The target is a bacterial copper chaperone: MTAPATLKNTTLRSDEFTCPSCVAKIENKLNGLDGVENAEVKFSSGRILITHDPQKVSVRDLVTAVAEVGYTAKPSAI

The starting antibody Fv, with each chain numbered sequentially, is: VH: EVQLVQSGAEVKKPGASVKVSCKASGYTSTDYIMHWVRQAPGQGLEWIGYILPDSGRATYRRKFQGRVTMTADTSTSTVYMELSSLRSEDTAVYYCARLDYDRETGSYTEYWGQGTLVTVSS VL: DVQVTQSPSSLSASVGDRVTITCRSSQSLVHINGNNFLSWYLHKPGKAPQLLIYEASKRASGVPDRFSGSGSGTDFTLTISSLQPEDFATYYCQQHYGSSSTFGQGTKVEIK

Here is the predicted structure of the unmutated complex.
């Protein structure tokens, strides 16, 4: 029995998202995860905006995935 | 066509502060990073730091930590760099350099301002 | 801060010459994402710097094919295969590993 998907909007923040290739690497990694509907890096604010199903991929899983491509990011309200 | 236009040359006394502006004209992305770079007479290029204009968060080279402040006014597409406690060795041409990301093409473009001469006379 | 050192500090060359400039970093510039965070710039007096090469070997848009970059880790090279009159300038490597950056001291390429 599957509960209806409830999508969560999570913001991760880092000061490390400033290189030309980091946007594509991070977005490709996150958008490839099962349960991520969309992930977008905001270059001008150092944020990653992620829409995801938390039952499939938690906030901790998102932070871990970003770390796997070499960047440190933390949950943020804004 | 994008152009970055910086404020005009400044002459300052030691101990003063200077604030240089950098304004984008023409069509520009709103998703960008602004770096500041300077070149003192007879010297090479020196990176000062960058600002993330949307968040206002900035990172400065350790040498400038405590003397430099970068701010942004996104409503006017303008970024500022303020350097305080000026010394004669701060005499330089100061450049803003903007790294734009275009999501549609996945491409990066780098734009430079024309430079602002700041002279610190003793 | 990561230091980058260029060699030579200056050189004299003629139009048509092959020019090689090296850049050595105090630590590896290879990021876990596979990229080398090393750029090359051209700078002429009275003009803004111009990006030539990024990520060690990728030519920026509009940069002629005679400019090429190579190397990885700590050792990098800019090559100009056939020097043109507009190429007499000062060249800088720049590391931008992580959130900070430094430029090399520059290499002035002069007319022989």
């Amino acid at each position: 029995m599957t509960a209806p998907a409830t999508l969560k909007n999570t913001t991760l923040r880092s000061d490390e998202f400033t290189c030309p290739s980091c946007v594509a690497k991070i977005e490709n990694k996150l958008n490839g995860l099962d349960g991520v509907e969309n992930a977008e890096v905001k270059f001008s604010s150092g944020r990653i905006l992620i829409t995801h199903d938390p039952q499939k991929v938690s906030v901790r899983d998102l932070v871990t995935a970003v770390a796997e491509v070499g960047y440190t990011a933390k949950p943020s309200a804004i | 066509e994008v152009q970055l236009v910086q404020s005009g040359a400044e002459v300052k006394k030691p101990g003063a502060s200077v604030k240089v502006s950098c304004k984008a004209s023409g069509y520009t992305s709103t998703d960008y990073i602004m770096h500041w770079v300077r070149q003192a007479p007879g010297q090479g290029l020196e990176w000062i730091g960058y600002i993330l204009p949307d968040s206002g968060r900035a990172t400065y080279r350790r040498k400038f930590q405590g003397r430099v402040t970068m701010t942004a006014d996104t409503s006017t597409s303008t970024v500022y760099m303020e350097l305080s406690s000026l010394r004669s060795e701060d005499t330089a041409v100061y450049y803003c350099a903007r790294l734009d990301y275009d999501r549609e093409t996945g491409s990066y473009t780098e734009y430079w301002g024309q430079g602002t001469l700041v002279t610190v006379s003793s | 801060d990561v230091q980058v050192t260029q060699s030579p500090s200056s050189l004299s060359a003629s139009v048509g010459d092959r020019v090689t400039i090296t850049c050595r970093s105090s630590q590896s510039l290879v990021h876990i994402n596979g990229n080398n965070f090393l750029s090359w710039y051209l700078h002429k007096p009275g003009k803004a710097p111009q990006l030539l090469i990024y990520e060690a070997s990728k030519r920026a848009s509009g940069v002629p094919d005679r400019f090429s970059g190579s190397g990885s880790g700590t050792d990098f090279t800019l090559t100009i295969s056939s020097l043109q009159p507009e190429d007499f300038a000062t060249y800088y490597c720049q590391q931008h590993y992580g959130s900070s950056s430094t430029f090399g001291q520059g290499t002035k390429v002069e007319i022989k």

Every structure and binding outcome here comes from prediction, and none from measurement.

The first mutant, H:Ile33→Val/H:Leu52→Gln/L:His31→Tyr, is predicted to come out ahead of the starting design. On the heavy chain (H:), H:Gln52 keeps leucine's packing against Ser45 of the target (unprefixed) and adds a hydrogen bond to the Ser14 backbone. The smaller H:Val33 stays on Phe43 but leaves Thr18, which H:His35 now packs against and hydrogen-bonds, while H:Tyr50 gains a bond to the Phe17 backbone. On the light chain (L:), L:Tyr31 lies against Val69 and Gly70, giving up histidine's bond to the Gly70 backbone and its Tyr71 contact. The new bonds may outweigh the losses, which include the salt bridge from H:Asp54 to Arg47, but no single mutation can be credited. All three carry forward in the new incumbent.

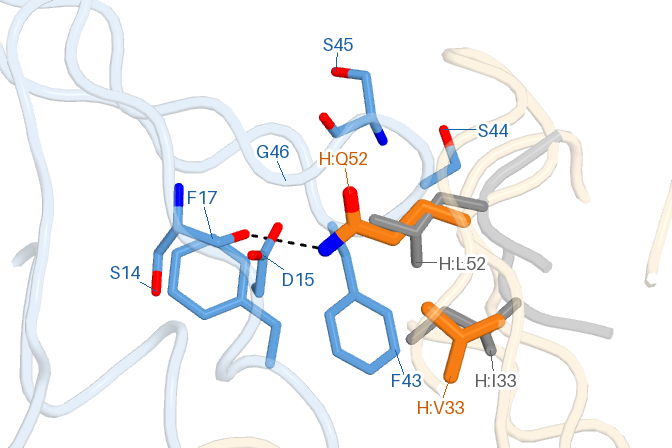
H:Leu52→Gln/H:Ile33→Val near Ser14, Phe43 and Ser45, with old side chains gray, new ones orange and target residues blue. Throughout, dashed lines are the polar contacts of just the one model drawn; the description keeps to bonds found in a majority of the models.

H:Ser55→Leu/L:Gly98→Trp greatly weakens predicted affinity relative to the incumbent. H:Ser55 rests on Ser45, and L:Gly98 only grazes Glu16 and Thr18. Both replacements add bulk, so crowding is a reasonable guess, but the mutant has no reliable binding mode in which to check it.

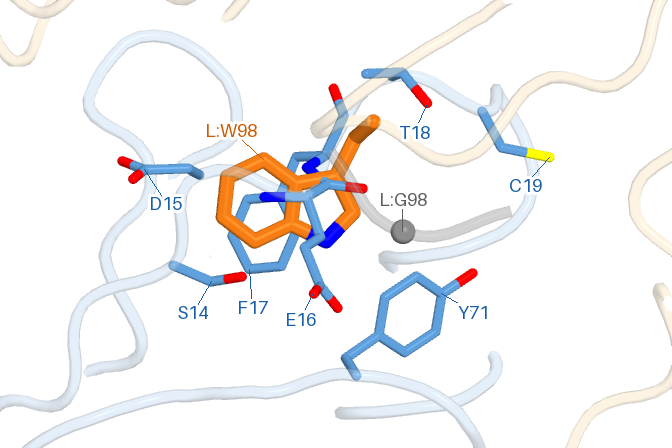
L:Gly98→Trp overlaid on the incumbent's pose, near Glu16 and Thr18.

The computed effect of H:Pro53→Val/L:Glu55→His on binding is strongly negative. In the incumbent, H:Pro53 sits against Ser44, while L:Glu55 hydrogen-bonds to Ser21 and pairs with Lys25. Valine lifts proline's restraint on the CDR-H2 backbone, and histidine removes a negative charge. Either could matter, though the mutant's placement is too uncertain to say.

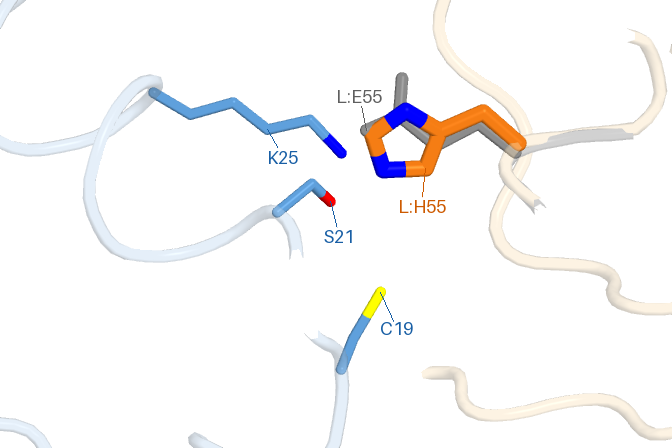
L:Glu55→His overlaid on the incumbent's pose, beside Ser21 and Lys25.

If H:Val33→Ile/H:Gln52→Glu/L:Tyr31→Asp is tested, it is expected to fall far behind the incumbent. H:Glu52 exchanges the Ser14 backbone bond for salt bridges to Arg13 and Arg47, and the antibody shifts on the target. H:Ile33 meets Ser44 and Ser45 instead of Phe43, H:Asp31 loses its bonds to the Phe43 and Ser44 backbone, and L:Asp31 leaves Val69 and Gly70. The added charge pairs apparently cannot make up for the original fit.

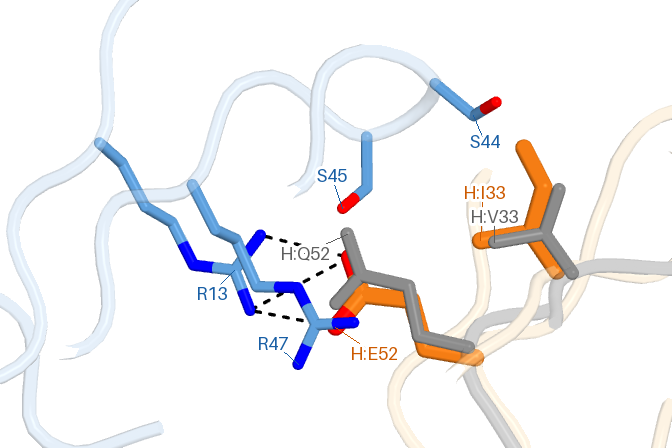
H:Gln52→Glu/H:Val33→Ile near Arg13, Ser44, Ser45 and Arg47, with the incumbent overlaid on the mutant's pose.

With H:Tyr32→Phe/H:Tyr50→Asn/H:Asp54→Ser, modelled affinity drops sharply, and no dependable complex emerges. H:Tyr32 hardly reaches the target, whereas H:Tyr50 bonds to the Asp15 and Phe17 backbone and covers Phe17 and Thr18. Asparagine is probably too short to do the same. H:Asp54 lies against Ser44 and Ser45, and although serine could keep its main-chain bond to Ser44, that mutation may also contribute.

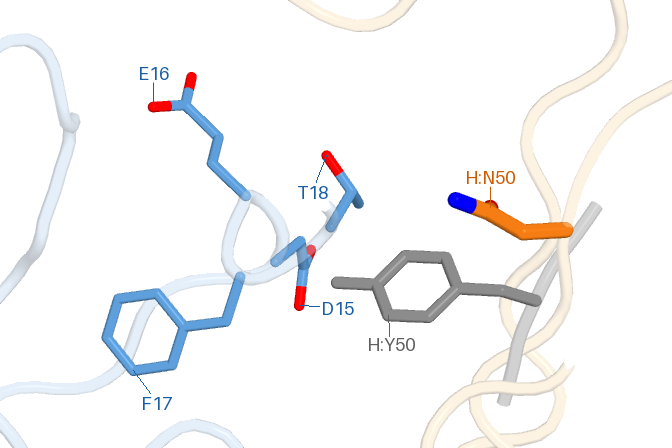
H:Tyr50→Asn beside Asp15, Phe17 and Thr18.

H:Asp31→Ser/H:Gln52→Asn/L:Ser99→His has a large negative effect on predicted binding. Two side chains that bond to target backbone are shortened: H:Asp31, at Phe43 and Ser44, and H:Gln52, at Ser14. Meanwhile a ring replaces the small L:Ser99 against Asp15 and Glu16. Lost reach and crowding are both plausible, but the mutant's contacts remain unresolved.

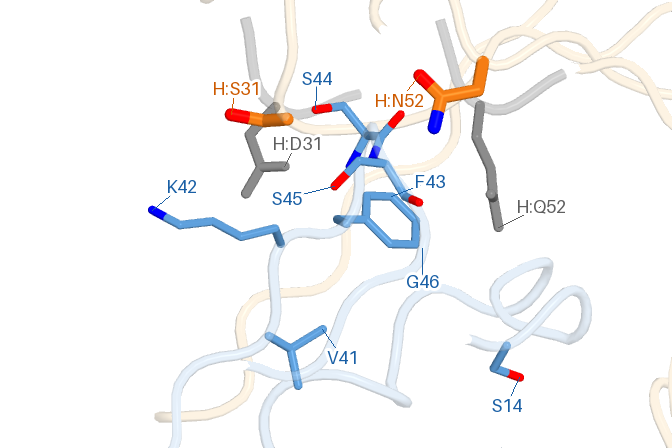
H:Gln52→Asn/H:Asp31→Ser overlaid on the incumbent's pose, near Ser14, Phe43 and Ser44.

H:Asp31→Tyr/H:Ser55→Thr/H:Tyr108→Arg is predicted to trail the incumbent by a wide margin. It puts a large ring where H:Asp31 meets Phe43, a branched side chain against Ser45, and a charge where H:Tyr108 covers Pro20. Proline's nonpolar ring generally suits an aromatic partner, so arginine may fit poorly, though there is no trustworthy pose to confirm this.

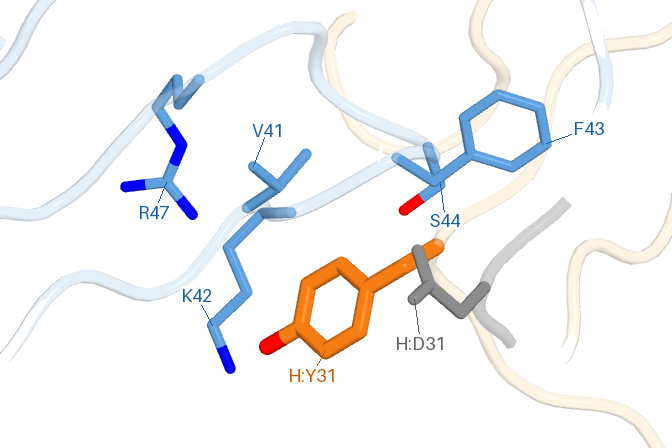
H:Asp31→Tyr overlaid on the incumbent's pose, near Lys42, Phe43 and Ser44.

For H:Arg103→Thr/L:Ile32→Thr, computed affinity is much weaker, and the antibody cannot be placed with confidence. In the incumbent, H:Arg103 of CDR-H3 forms salt bridges with Glu27 and Glu40 and bonds to the Val41 backbone. Threonine has neither the charge nor the length for this. That is the likelier cause, although L:Ile32, against Glu68, changes too.

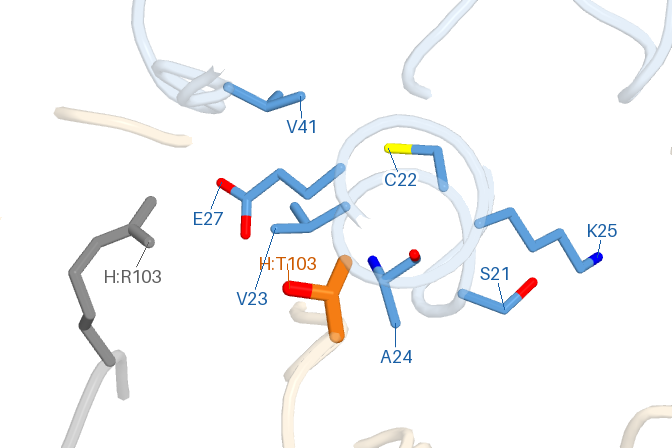
H:Arg103→Thr overlaid on the incumbent's pose, near Glu27 and Val41.

The modelled effect of H:Leu99→Trp/H:Tyr108→Lys is strongly negative. Both original side chains press against Pro20. Tryptophan may overfill that space, while lysine substitutes a flexible, charged chain for a flat face. No convincing arrangement is found that would separate the two.

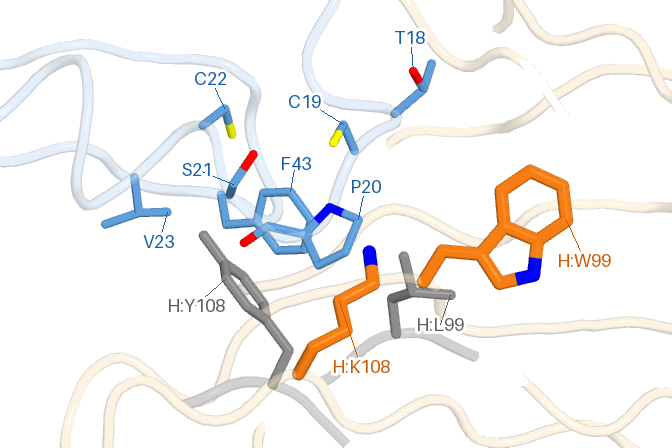
H:Leu99→Trp/H:Tyr108→Lys overlaid on the incumbent's pose, around Cys19, Pro20 and Phe43.

If H:Thr59→Tyr/H:Tyr108→Trp/L:Tyr31→Leu is tested, it is expected to finish about level with the incumbent. H:Trp108 keeps the Pro20 contact, consistent with that spot accepting either aromatic ring. H:Tyr59 packs against Asp15, which threonine only brushes, while L:Leu31 loses steady contact with the target and H:Tyr50 loses its Phe17 bond. These changes may cancel or may each matter little. The incumbent stays.

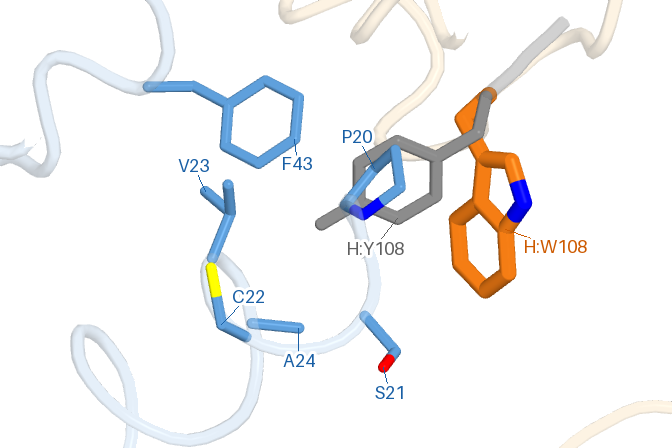
H:Tyr108→Trp beside Pro20, Val23 and Phe43.

L:Tyr31→Gln/L:Gly98→Tyr leaves predicted affinity essentially as it is. L:Gln31 holds Gly70 but not Val69, and L:Tyr98 settles against Glu16. Elsewhere L:Phe37 picks up Cys19, and L:His96 packs and hydrogen-bonds with Thr18. Position L:98 can evidently take a ring, so added bulk there is not always harmful. Neither mutation is kept.

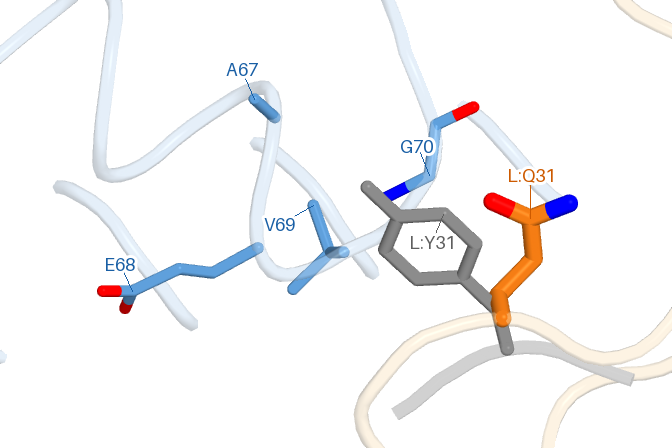
L:Tyr31→Gln beside Glu68, Val69 and Gly70.

The predicted effect of H:Tyr50→Leu/L:Asn35→Gln on binding is heavily negative. H:Leu50 still touches Thr18 but has no hydroxyl for the Asp15 and Phe17 backbone. L:Gln35 leaves Lys25 and only skims Ala24, and the salt bridge from L:Glu55 to Lys25 goes as well. New bonds from H:Thr59 to Asp15 and L:Gly98 to Thr18 seem not to compensate. Both mutants lacking H:Tyr50 fare badly, which suggests it matters, though neither isolates it.

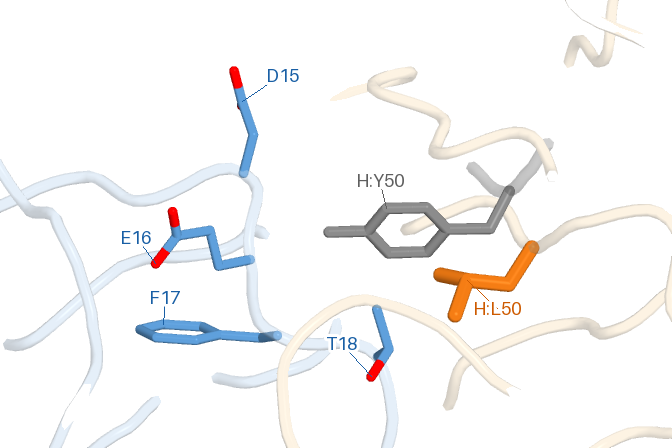
H:Tyr50→Leu beside Asp15, Phe17 and Thr18.

L:Ile32→Ser/L:Phe37→Leu is predicted to come out far ahead of the incumbent. In CDR-L1, L:Ser32 hydrogen-bonds to the backbone of Glu68, a residue isoleucine merely leans on, and L:Leu37 packs against Cys19 where phenylalanine meets Tyr71. L:His96 gains packing and a hydrogen bond with Thr18, while the bond from H:Tyr50 to Phe17 and the salt bridge from L:Glu55 to Lys25 are lost. Similar Cys19 and Thr18 contacts bring no net gain in L:Tyr31→Gln/L:Gly98→Tyr, so the serine's bond or a better fit of leucine may be the difference. Both mutations carry forward in the new incumbent.

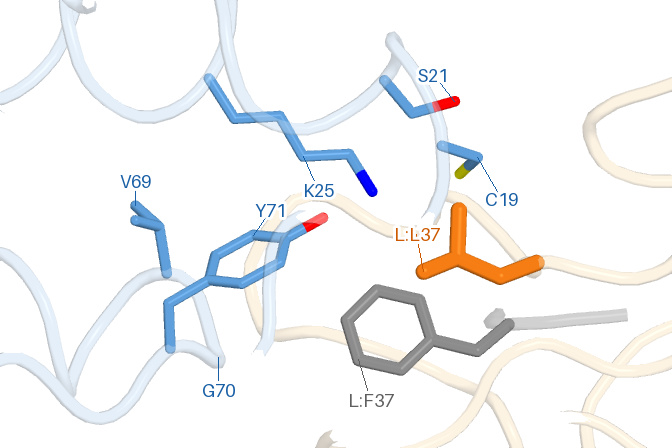
L:Phe37→Leu near Cys19, Lys25 and Tyr71.

H:Arg57→Gly/L:Asn35→Gly severely weakens computed affinity relative to this incumbent. Removing H:Arg57 should relieve repulsion with Arg13, but it also removes their packing, and L:Gly35 has no side chain to lay against Lys25. The glycines may loosen both loops as well, although the complex is too poorly defined to tell.

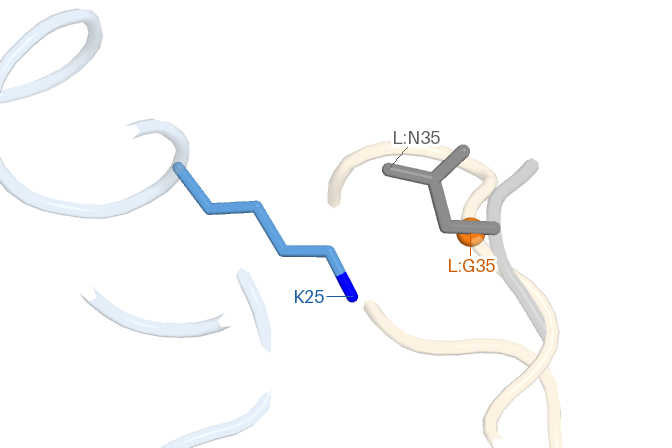
L:Asn35→Gly overlaid on the incumbent's pose, beside Lys25.

The expected effect of H:Asp54→His/H:Ser55→Asn/H:Tyr101→Ile is strongly negative, with no credible pose for the mutant. In the incumbent, H:Asp54 bonds to Ser44 through both main chain and side chain, H:Ser55 touches Ser45, and H:Tyr101 spans Pro20 and Val23. Larger residues may disturb the close approach to the serines, and isoleucine may not cover what tyrosine does.

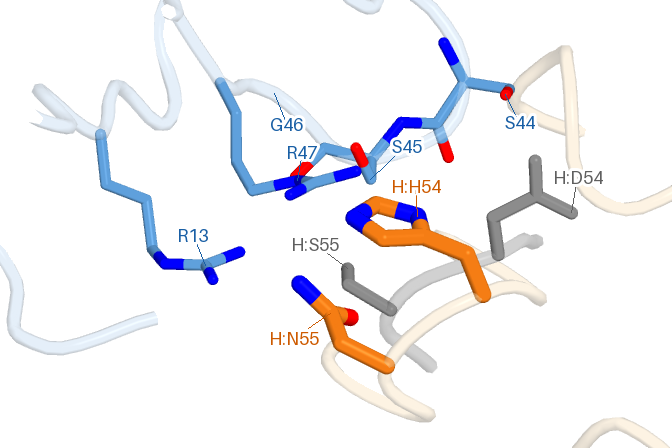
H:Asp54→His/H:Ser55→Asn overlaid on the incumbent's pose, near Ser44, Ser45 and Arg47.

The best design overall carries H:Ile33→Val/H:Leu52→Gln/L:His31→Tyr/L:Ile32→Ser/L:Phe37→Leu and is predicted, with a confidently modelled interface, to bind far better than the start: VH: EVQLVQSGAEVKKPGASVKVSCKASGYTSTDYVMHWVRQAPGQGLEWIGYIQPDSGRATYRRKFQGRVTMTADTSTSTVYMELSSLRSEDTAVYYCARLDYDRETGSYTEYWGQGTLVTVSS VL: DVQVTQSPSSLSASVGDRVTITCRSSQSLVYSNGNNLLSWYLHKPGKAPQLLIYEASKRASGVPDRFSGSGSGTDFTLTISSLQPEDFATYYCQQHYGSSSTFGQGTKVEIK

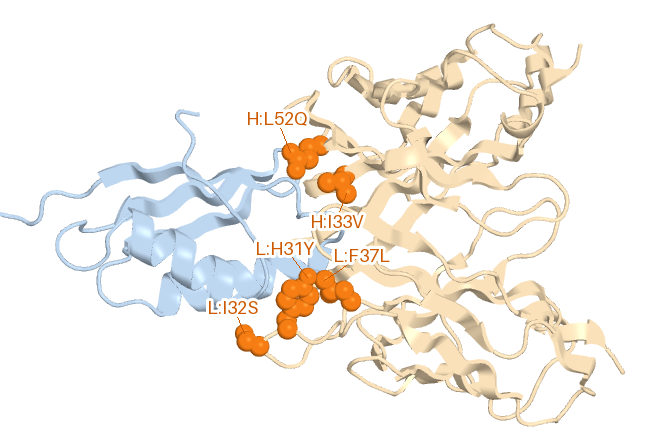
The final complex, with the target pale blue, the antibody pale orange and side chains that differ from the start as orange spheres.

Against this target, the predictions favor polar side chains that reach exposed backbone: H:Gln52 at Ser14, H:Tyr50 at Asp15, H:His35 at Thr18 and L:Ser32 at Glu68. They favor modest aliphatic residues at H:33 against Phe43 and at H:99 and L:37 around Cys19, with aromatic rings at H:101 and H:108 over Pro20. The best models also keep H:Asp31 on Phe43, the compact H:Pro53, H:Asp54 and H:Ser55 along Ser44 and Ser45, L:Asn35 on Lys25, and the long, positive H:Arg103 at Glu27 and Glu40. Positions H:59, L:31 and L:98 tolerate some variation.

The predictions disfavor shortening the heavy-chain residues that bond to backbone, enlarging those facing Ser44 and Ser45, putting charge over Pro20, stripping contact residues to glycine, and gaining salt bridges at the cost of the pose. Because every mutant changes several residues, each of these preferences is an inference from combinations.